The target is a tautomerase enzyme from Mycobacterium bohemicum. The site is a mostly helical surface with adjoining loops, where charged side chains lie beside small residues such as alanine and glycine. The binder is a 113-residue nanobody with three variable loops, CDR1 to CDR3, on a supporting framework. All structures and binding outcomes here are computed, not measured.

Target sequence: MNSIGGVDNIDRGAHRAGAGPLQDEDVEANHVANYARKLSVSPLAARRSLTEADAMPLMRVTLTPGAFGDAQKARLVGALTEAACSAESVPDRPESRMRALVLLQELAPESFYSAGVSADAAVAGVFIDWQVSTGVLDGARKEQFAQDLQRAAESAADAPGDRMVVTSCVIHEVPEGQWAQNGAIRRLPEAASMAGFEHLTPIASHR

Starting nanobody: DVQLQASGGGSVQAGGSLRLSCVASQNLPDNSSLGWYRQVPGSQRERVALIRYGITLYAGSVEGRFTISRDNAKNSIYLQMNNLKPEDSAVYYCRAVTLNIYWGQGTQVTVSS

The predicted pose of the binder on its target:
Amino acid sequence: MNSIGGVDNIDRGAHRAGAGPLQDEDVEANHVANYARKLSVSPLAARRSLTEADAMPLMRVTLTPGAFGDAQKARLVGALTEAACSAESVPDRPESRMRALVLLQELAPESFYSAGVSADAAVAGVFIDWQVSTGVLDGARKEQFAQDLQRAAESAADAPGDRMVVTSCVIHEVPEGQWAQNGAIRRLPEAASMAGFEHLTPIASHR
Amino acid sequence: DVQLQASGGGSVQAGGSLRLSCVASQNLPDNSSLGWYRQVPGSQRERVALIRYGITLYAGSVEGRFTISRDNAKNSIYLQMNNLKPEDSAVYYCRAVTLNIYWGQGTQVTVSS
């Protein structure tokens, strides 16, 4: 992959020559270039990966108010990304992993209720709507994700908190022909092939 | 360029323990995804354990028996494997994901009945 910015190869643990250390707060005016640089892909490859109609893990994650600070949110999203990539067998390549998307939303104060009463202070809640093509997940993969989710939420919610950690994930299996991405209809055989869903490969390929 | 060196494999009887180590040739960013994967001949590599930002994830088959940890001062990750079972026999690989993806060479773990 060409270097981000077109001048130098970017070292994985530090940036070379005049670029200084990698920082999350790098110039926002060029979001695609900054994003591609963090993933060691060219800006063109980043644009193609995000704009093509490819299979991608897509999770809408809703957090209860005040349960997770900014650093905790980053850690939670990172762990959920690893869990989703594992569950969907996303190929171990930066281009494929950049398609693992999380839409993160924190509820406003006074917007989370249990039994008809406000529960903001009592619960560190992580609620996920996970869209996936029908046939990508089997029962074992769903079970592993549920375990990963609970562990990630408990770890991210911080050990000294008084809140109960609550998780819920609804898996929305989307039938062939019912999911449009970037102007095209997603097809399971095509999406599986492009995303490299190895668990859909015939048993003989285990050799 | 990051090199990962895995070690600590060997043969043990069922119920035994092993500790795998993986040393990186340079410091890895705090947000790196570091993990252990295993493979038996004819199968795909499977995730065994992963640590990112201090959060650990485990395969269900090893939960409660295996522990992944990271020592930033030594640029190392470890896999403590307790109560080993014959089905844990595999080649174990460490992996680091930073801006790029790096794999160590495998280390064999063999658990006899």

Residues are numbered sequentially along each chain, not by an antibody scheme. Each candidate is built from and compared with the reference, the best design so far.

## Candidate 1: Y53N

Problem: The binder's Y53, in CDR2, rests against target A74 and R75. In predicted binding, is Y53N an improvement or a regression over the starting design?

Solution: An improvement, and it becomes the reference. N53 still lies against R75 and gains a backbone hydrogen bond with it. A compact polar residue may suit this spot better than a large aromatic ring.

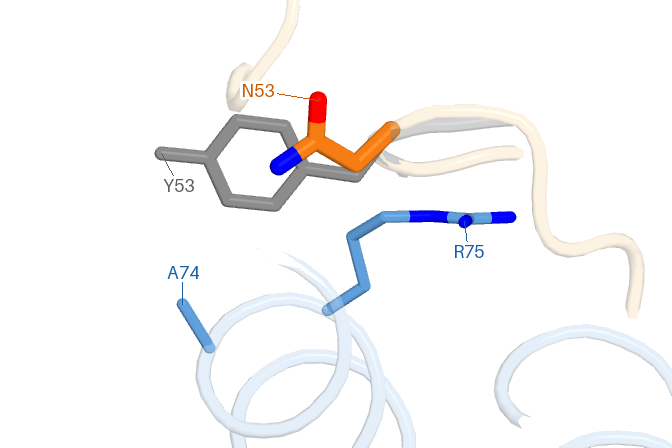
Y53N beside target A74 and R75, with the old side chain in gray, the new one in orange and target residues in blue. Only one of the repeated predictions is pictured each time, with dashes for its possible hydrogen bonds; the text goes by what most predictions agree on, which may be fewer bonds.

## Candidate 2: L57P

Problem: L57, in CDR2, sits against target D148. Is the L57P variant predicted to improve on the reference?

Solution: No, it is a large step backward, so L57 stays. The variant cannot be placed reliably on the target. Proline both removes leucine's branched side chain and constrains the backbone, and either could spoil the fit.

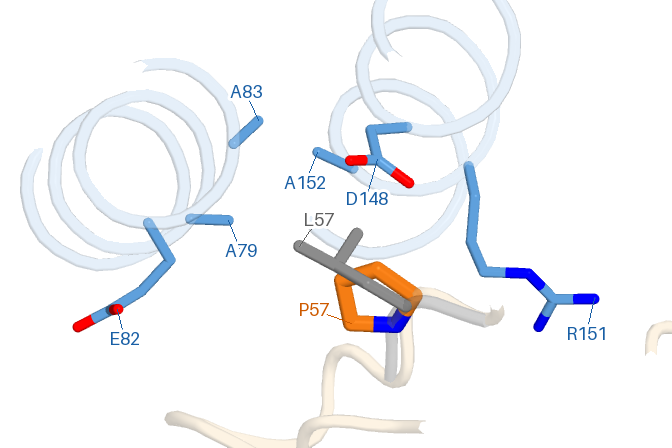
L57P laid onto the reference pose, near target A83, D148 and R151.

## Candidate 3: V97A, T98I and L99V

Problem: In CDR3, V97 only grazes target R97, T98 has no lasting contact, and L99 brushes target S40 and P94. What is the expected impact of V97A, T98I and L99V together on binding?

Solution: Positive, most likely, and all three enter the reference. The binder's A97 has no stable target contact, I98 lightly touches target R97, and V99 settles against target L39 and V41. That hydrophobic packing is a plausible source of the gain, but no single mutation can be credited.

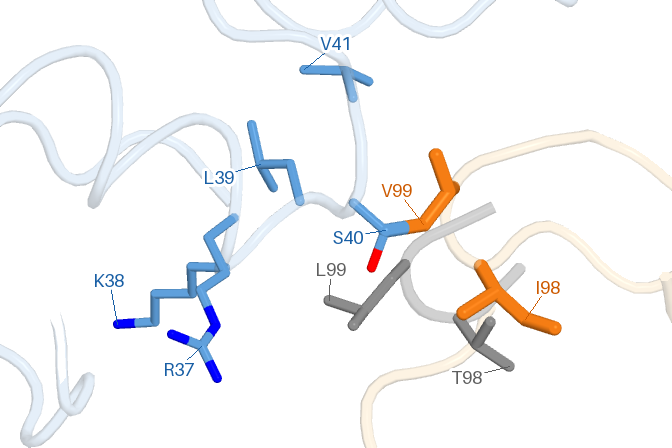
L99V and T98I beside the target stretch from R37 to V41.

## Candidate 4: R52Q

Problem: R52, in CDR2, lies against target G78 and E82 and forms a salt bridge with E82. How does R52Q affect the computed favorability of binding?

Solution: It goes down sharply, and R52 is kept. Q52 still touches G78 but loses both the packing and the salt bridge with E82. Glutamine is shorter and neutral, which probably leaves it a poor partner for that carboxylate.

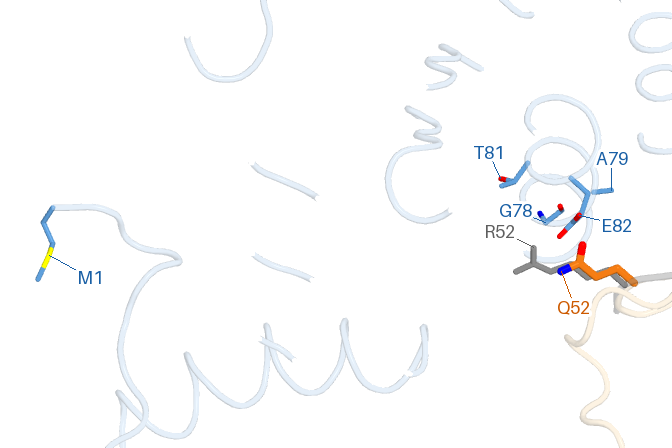
R52Q near target G78, T81 and E82.

## Candidate 5: I55R

Problem: I55, in CDR2, nestles among target R75, A79, A152, S155 and A156. Should I expect I55R to boost binding?

Solution: No, expect a steep decline, which leaves the reference unchanged. No dependable binding position emerges. Arginine is probably too long and too polar for this alanine-rich patch, and it would bring a positive charge close to target R75.

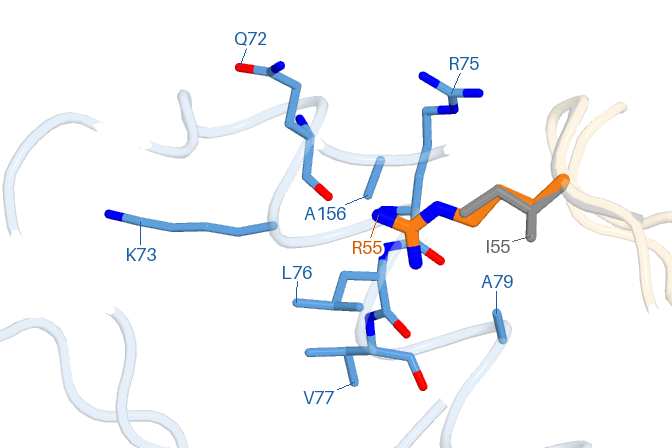
I55R laid onto the reference pose, near target R75, A79 and A156.

## Candidate 6: R52Y

Problem: The binder's R52 contacts target G78 and pairs with the charge of E82. With R52Y, would the modelled binder hold the target more firmly?

Solution: No, much less firmly, so the mutation is dropped. Y52 lies against target R75, G78 and A79 but no longer engages E82. The binder shifts, with its L57 gaining contact with target A152 and its V99 losing target L39. Aromatic packing apparently cannot replace what arginine provides.

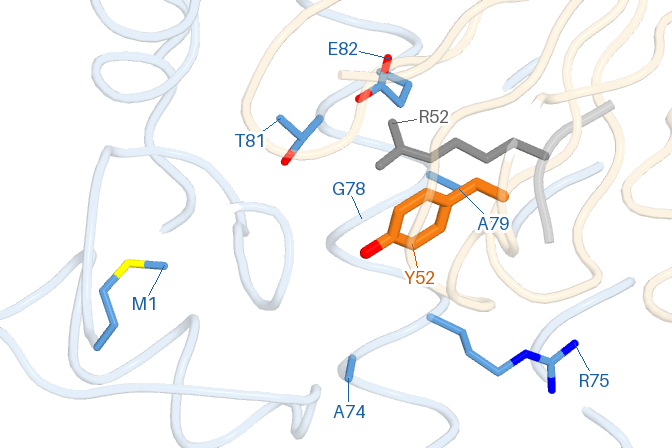
R52Y near target R75, G78, A79 and E82.

## Candidate 7: L50H, I55F and V99I

Problem: In the binder, L50 touches target E82, I55 occupies the patch around target A79 and A152, and V99 meets target L39 and V41. Is combining L50H, I55F and V99I a predicted improvement or a regression?

Solution: A large regression, and none is kept. The modelled complex is too uncertain to assign contacts. Phenylalanine may crowd the space that isoleucine fills, but either of the other mutations could also be responsible.

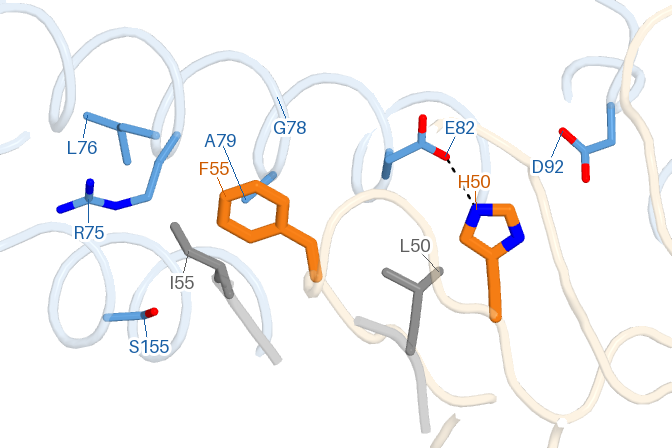
I55F and L50H near target R75, A79, E82 and S155.

## Candidate 8: G54S

Problem: G54, in CDR2, makes only glancing contact with target R75. Is G54S expected to improve binding over the reference?

Solution: No, it is a big step backward, and G54 remains. S54 finds no steady partner, the binder moves, and its R52 loses packing against target E82. Glycine allows backbone angles that other residues disfavor, so serine may distort the turn that positions its neighbors.

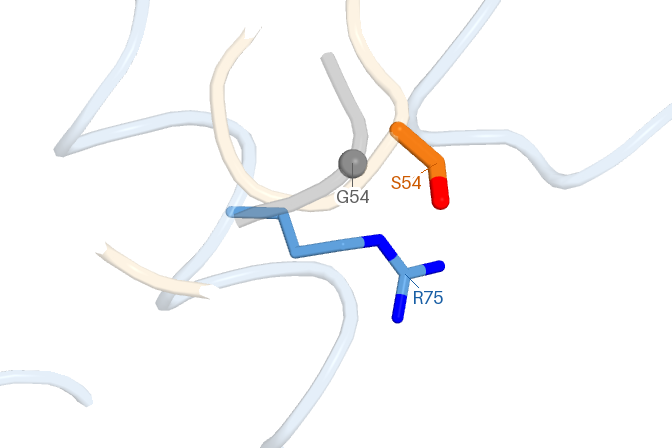
G54S beside target R75.

## Candidate 9: I101T

Problem: I101, in CDR3, leans on the target loop residues D92 and R93. How would you describe the predicted impact of I101T on binding?

Solution: Positive, most likely, and T101 joins the reference. It keeps the contact with D92 and gives up R93, while the binder's V99 gains packing against target M98. A smaller, polar side chain may suit this charged loop and give CDR3 room to settle.

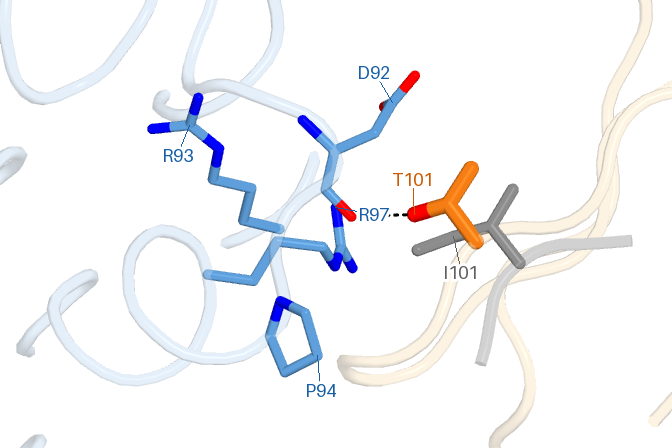
I101T near target D92, R93, P94 and R97.

## Candidate 10: R52F, N100V and T101Y

Problem: The binder's R52 touches target G78 and bridges to E82, with the like charge of target R97 nearby. Its N100 hydrogen-bonds to the backbone of target S40, and its T101 touches target D92. How do R52F, N100V and T101Y together affect the computed favorability of binding?

Solution: It falls steeply, and the reference stands. No trustworthy arrangement of the complex is found. Phenylalanine cannot form a salt bridge and valine's side chain cannot hydrogen-bond, so lost polar interactions are a reasonable guess, though the three effects cannot be separated.

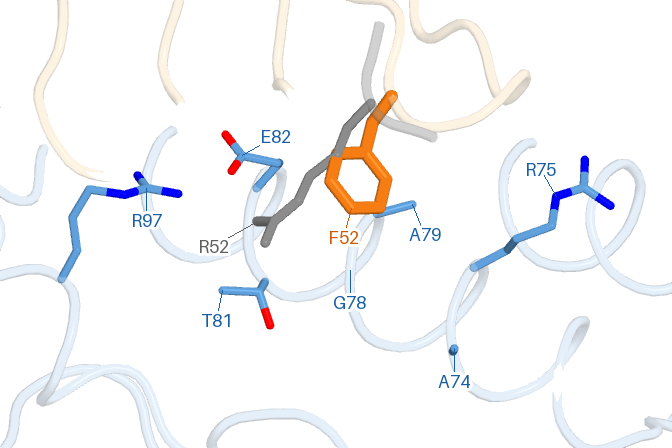
R52F near target G78, E82 and R97.

## Candidate 11: S33R, L50I and I55F

Problem: S33, in CDR1, hydrogen-bonds to target E82, which the binder's L50 also touches, while I55 fills the target's alanine-rich patch. Should I expect S33R, L50I and I55F together to boost binding?

Solution: No, expect a large decline, so all three are discarded. The binder adopts a different pose. R33 forms salt bridges with target E82 and D92 but presses against the positive R97. I50 scarcely reaches E82, and F55 meets target A79, E82, R151 and A152, losing R75, S155 and A156. The new salt bridges seemingly fail to make up for the disturbed fit.

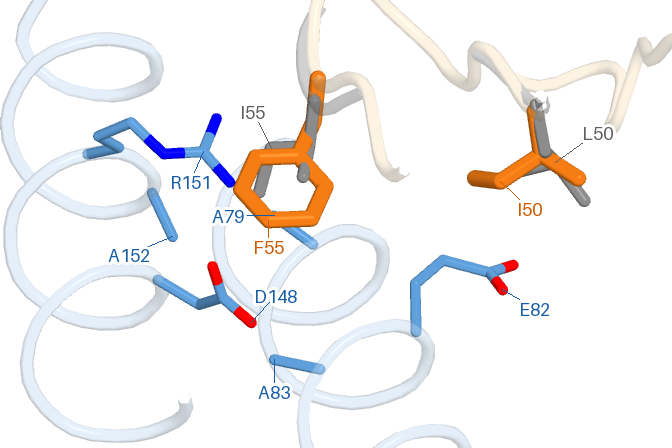
I55F and L50I near target A79, E82, R151 and A152, with the reference binder laid onto the new pose.

## Candidate 12: R52K

Problem: The binder's R52 lies along target G78 and pairs with E82, close to target R97. With R52K, would the modelled binder hold on more firmly?

Solution: No, far less firmly, and arginine stays. The variant has no well-defined placement on the target. Since lysine is also positive, charge alone appears insufficient. Arginine's reach and its flat, hydrogen-bonding guanidinium group probably matter, which also fits the results for glutamine and tyrosine.

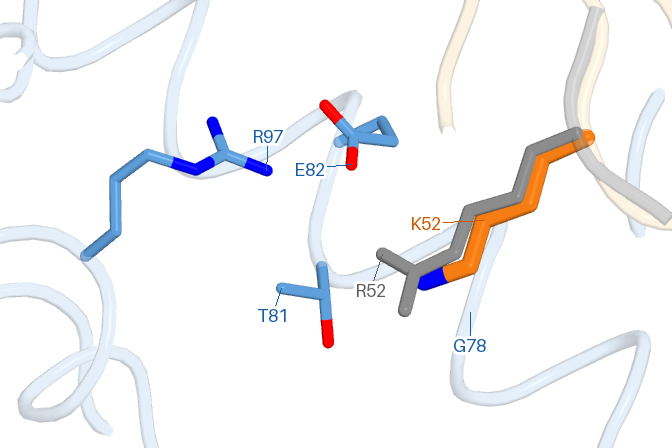
R52K laid onto the reference pose, near target G78, E82 and R97.

## Candidate 13: Y58L

Problem: Y58, in CDR2, makes a backbone hydrogen bond to target Q144 and rests against target R151. In predicted binding, is Y58L an improvement or a regression?

Solution: Neither; it performs on par, and the reference keeps Y58. L58 preserves both interactions. A backbone bond needs no particular side chain, and leucine seems to cover R151 about as well as the ring does.

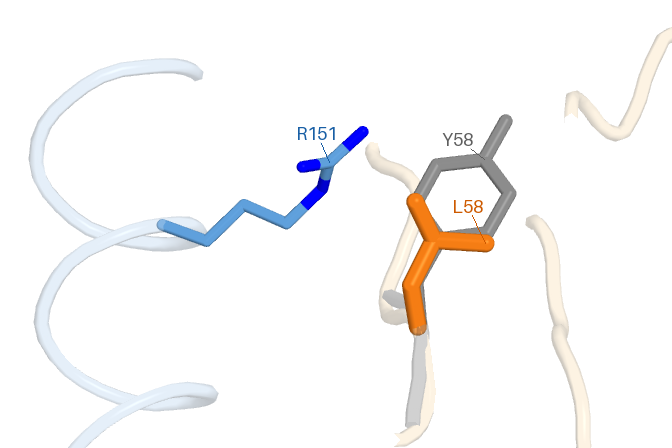
Y58L beside target R151.

## Candidate 14: L57I

Problem: The binder's L57 is in contact with target D148. Is L57I a predicted improvement over the reference?

Solution: No, it is a major step backward, and leucine is retained. The pose is too uncertain for contacts to explain the loss. Isoleucine is the same size but branches nearer the backbone, so, together with the proline result, this suggests that leucine's shape matters.

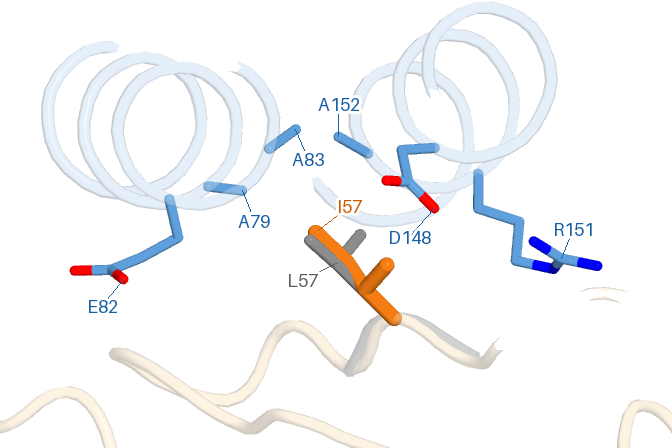
L57I near target A83, D148, R151 and A152.

## Candidate 15: I55W

Problem: The binder's I55 spans target R75 and A79 on one helix and A152, S155 and A156 on another. What impact is I55W expected to have on binding?

Solution: Strongly negative, most likely, so I55 stays. No convincing bound position is found. Tryptophan is largely hydrophobic but probably too bulky, consistent with the poor showing of arginine and of both combinations containing phenylalanine here.

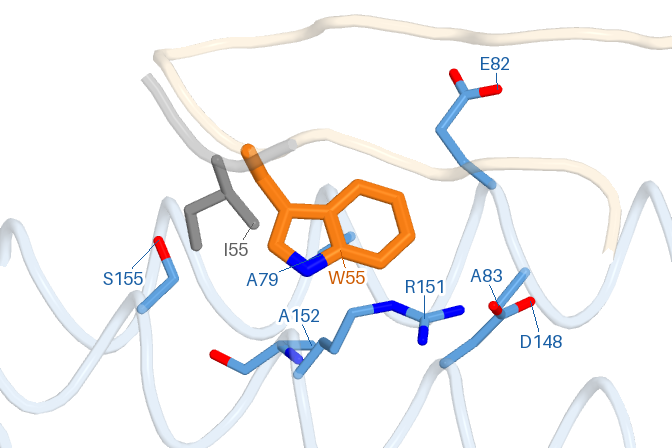
I55W near target A79, R151, A152 and S155.

## Candidate 16: S33R

Problem: The binder's S33 sits against target E82 and hydrogen-bonds to it. How does S33R alone affect the computed favorability of binding?

Solution: It drops a long way, and S33 is kept. The binder's position is left unresolved. Although arginine could pair with E82, it may crowd a spot already shared by the binder's L50 and R52, and be repelled by target R97.

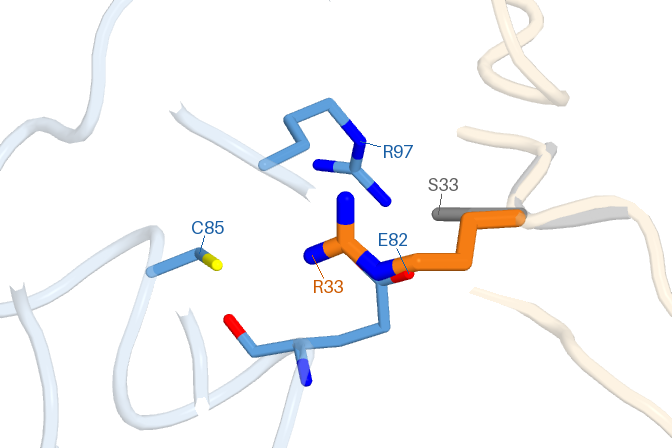
S33R laid onto the reference pose, near target E82, C85 and R97.

## The resulting design

The best design overall is candidate 9, which carries Y53N, V97A, T98I, L99V and I101T. It is predicted to bind far better than the starting nanobody, and its interface is modelled with confidence.

Final sequence: DVQLQASGGGSVQAGGSLRLSCVASQNLPDNSSLGWYRQVPGSQRERVALIRNGITLYAGSVEGRFTISRDNAKNSIYLQMNNLKPEDSAVYYCRAAIVNTYWGQGTQVTVSS

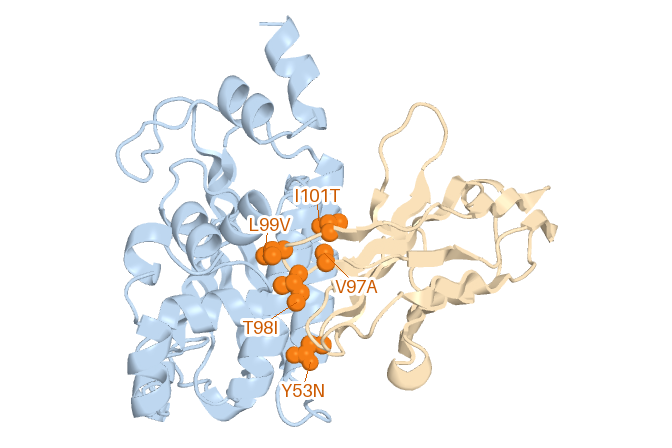
The whole final complex, with the target in pale blue, the binder in pale orange and the side chains that differ from the start as orange spheres.

## What the target wants from a binder

The predictions favor a closely fitted CDR2, with arginine at 52 to pair with target E82, glycine at 54, isoleucine at 55 in the alanine-rich patch, and leucine at 57 against target D148. In CDR1, they prefer the small, hydrogen-bonding S33 to arginine. Position 53 does better with asparagine than tyrosine, while 58 accepts tyrosine or leucine. The model also shows salt bridges from the binder's R47, E63 and R95 to target D148, R151 and D92, respectively, although no candidate tests them.

In CDR3, the predictions favor A97, I98 and V99 as a set, with the compact, hydrophobic valine against target L39, V41, P94, R97 and M98. They also favor a small, polar threonine at 101 beside target D92.

They argue against replacing the binder's R52, even with lysine, as well as against adding bulk at 33, 54 or 55 and reshaping the leucine at 57. At the center of this interface, matching charge or hydrophobicity does not appear to be enough unless the side chain's shape also fits.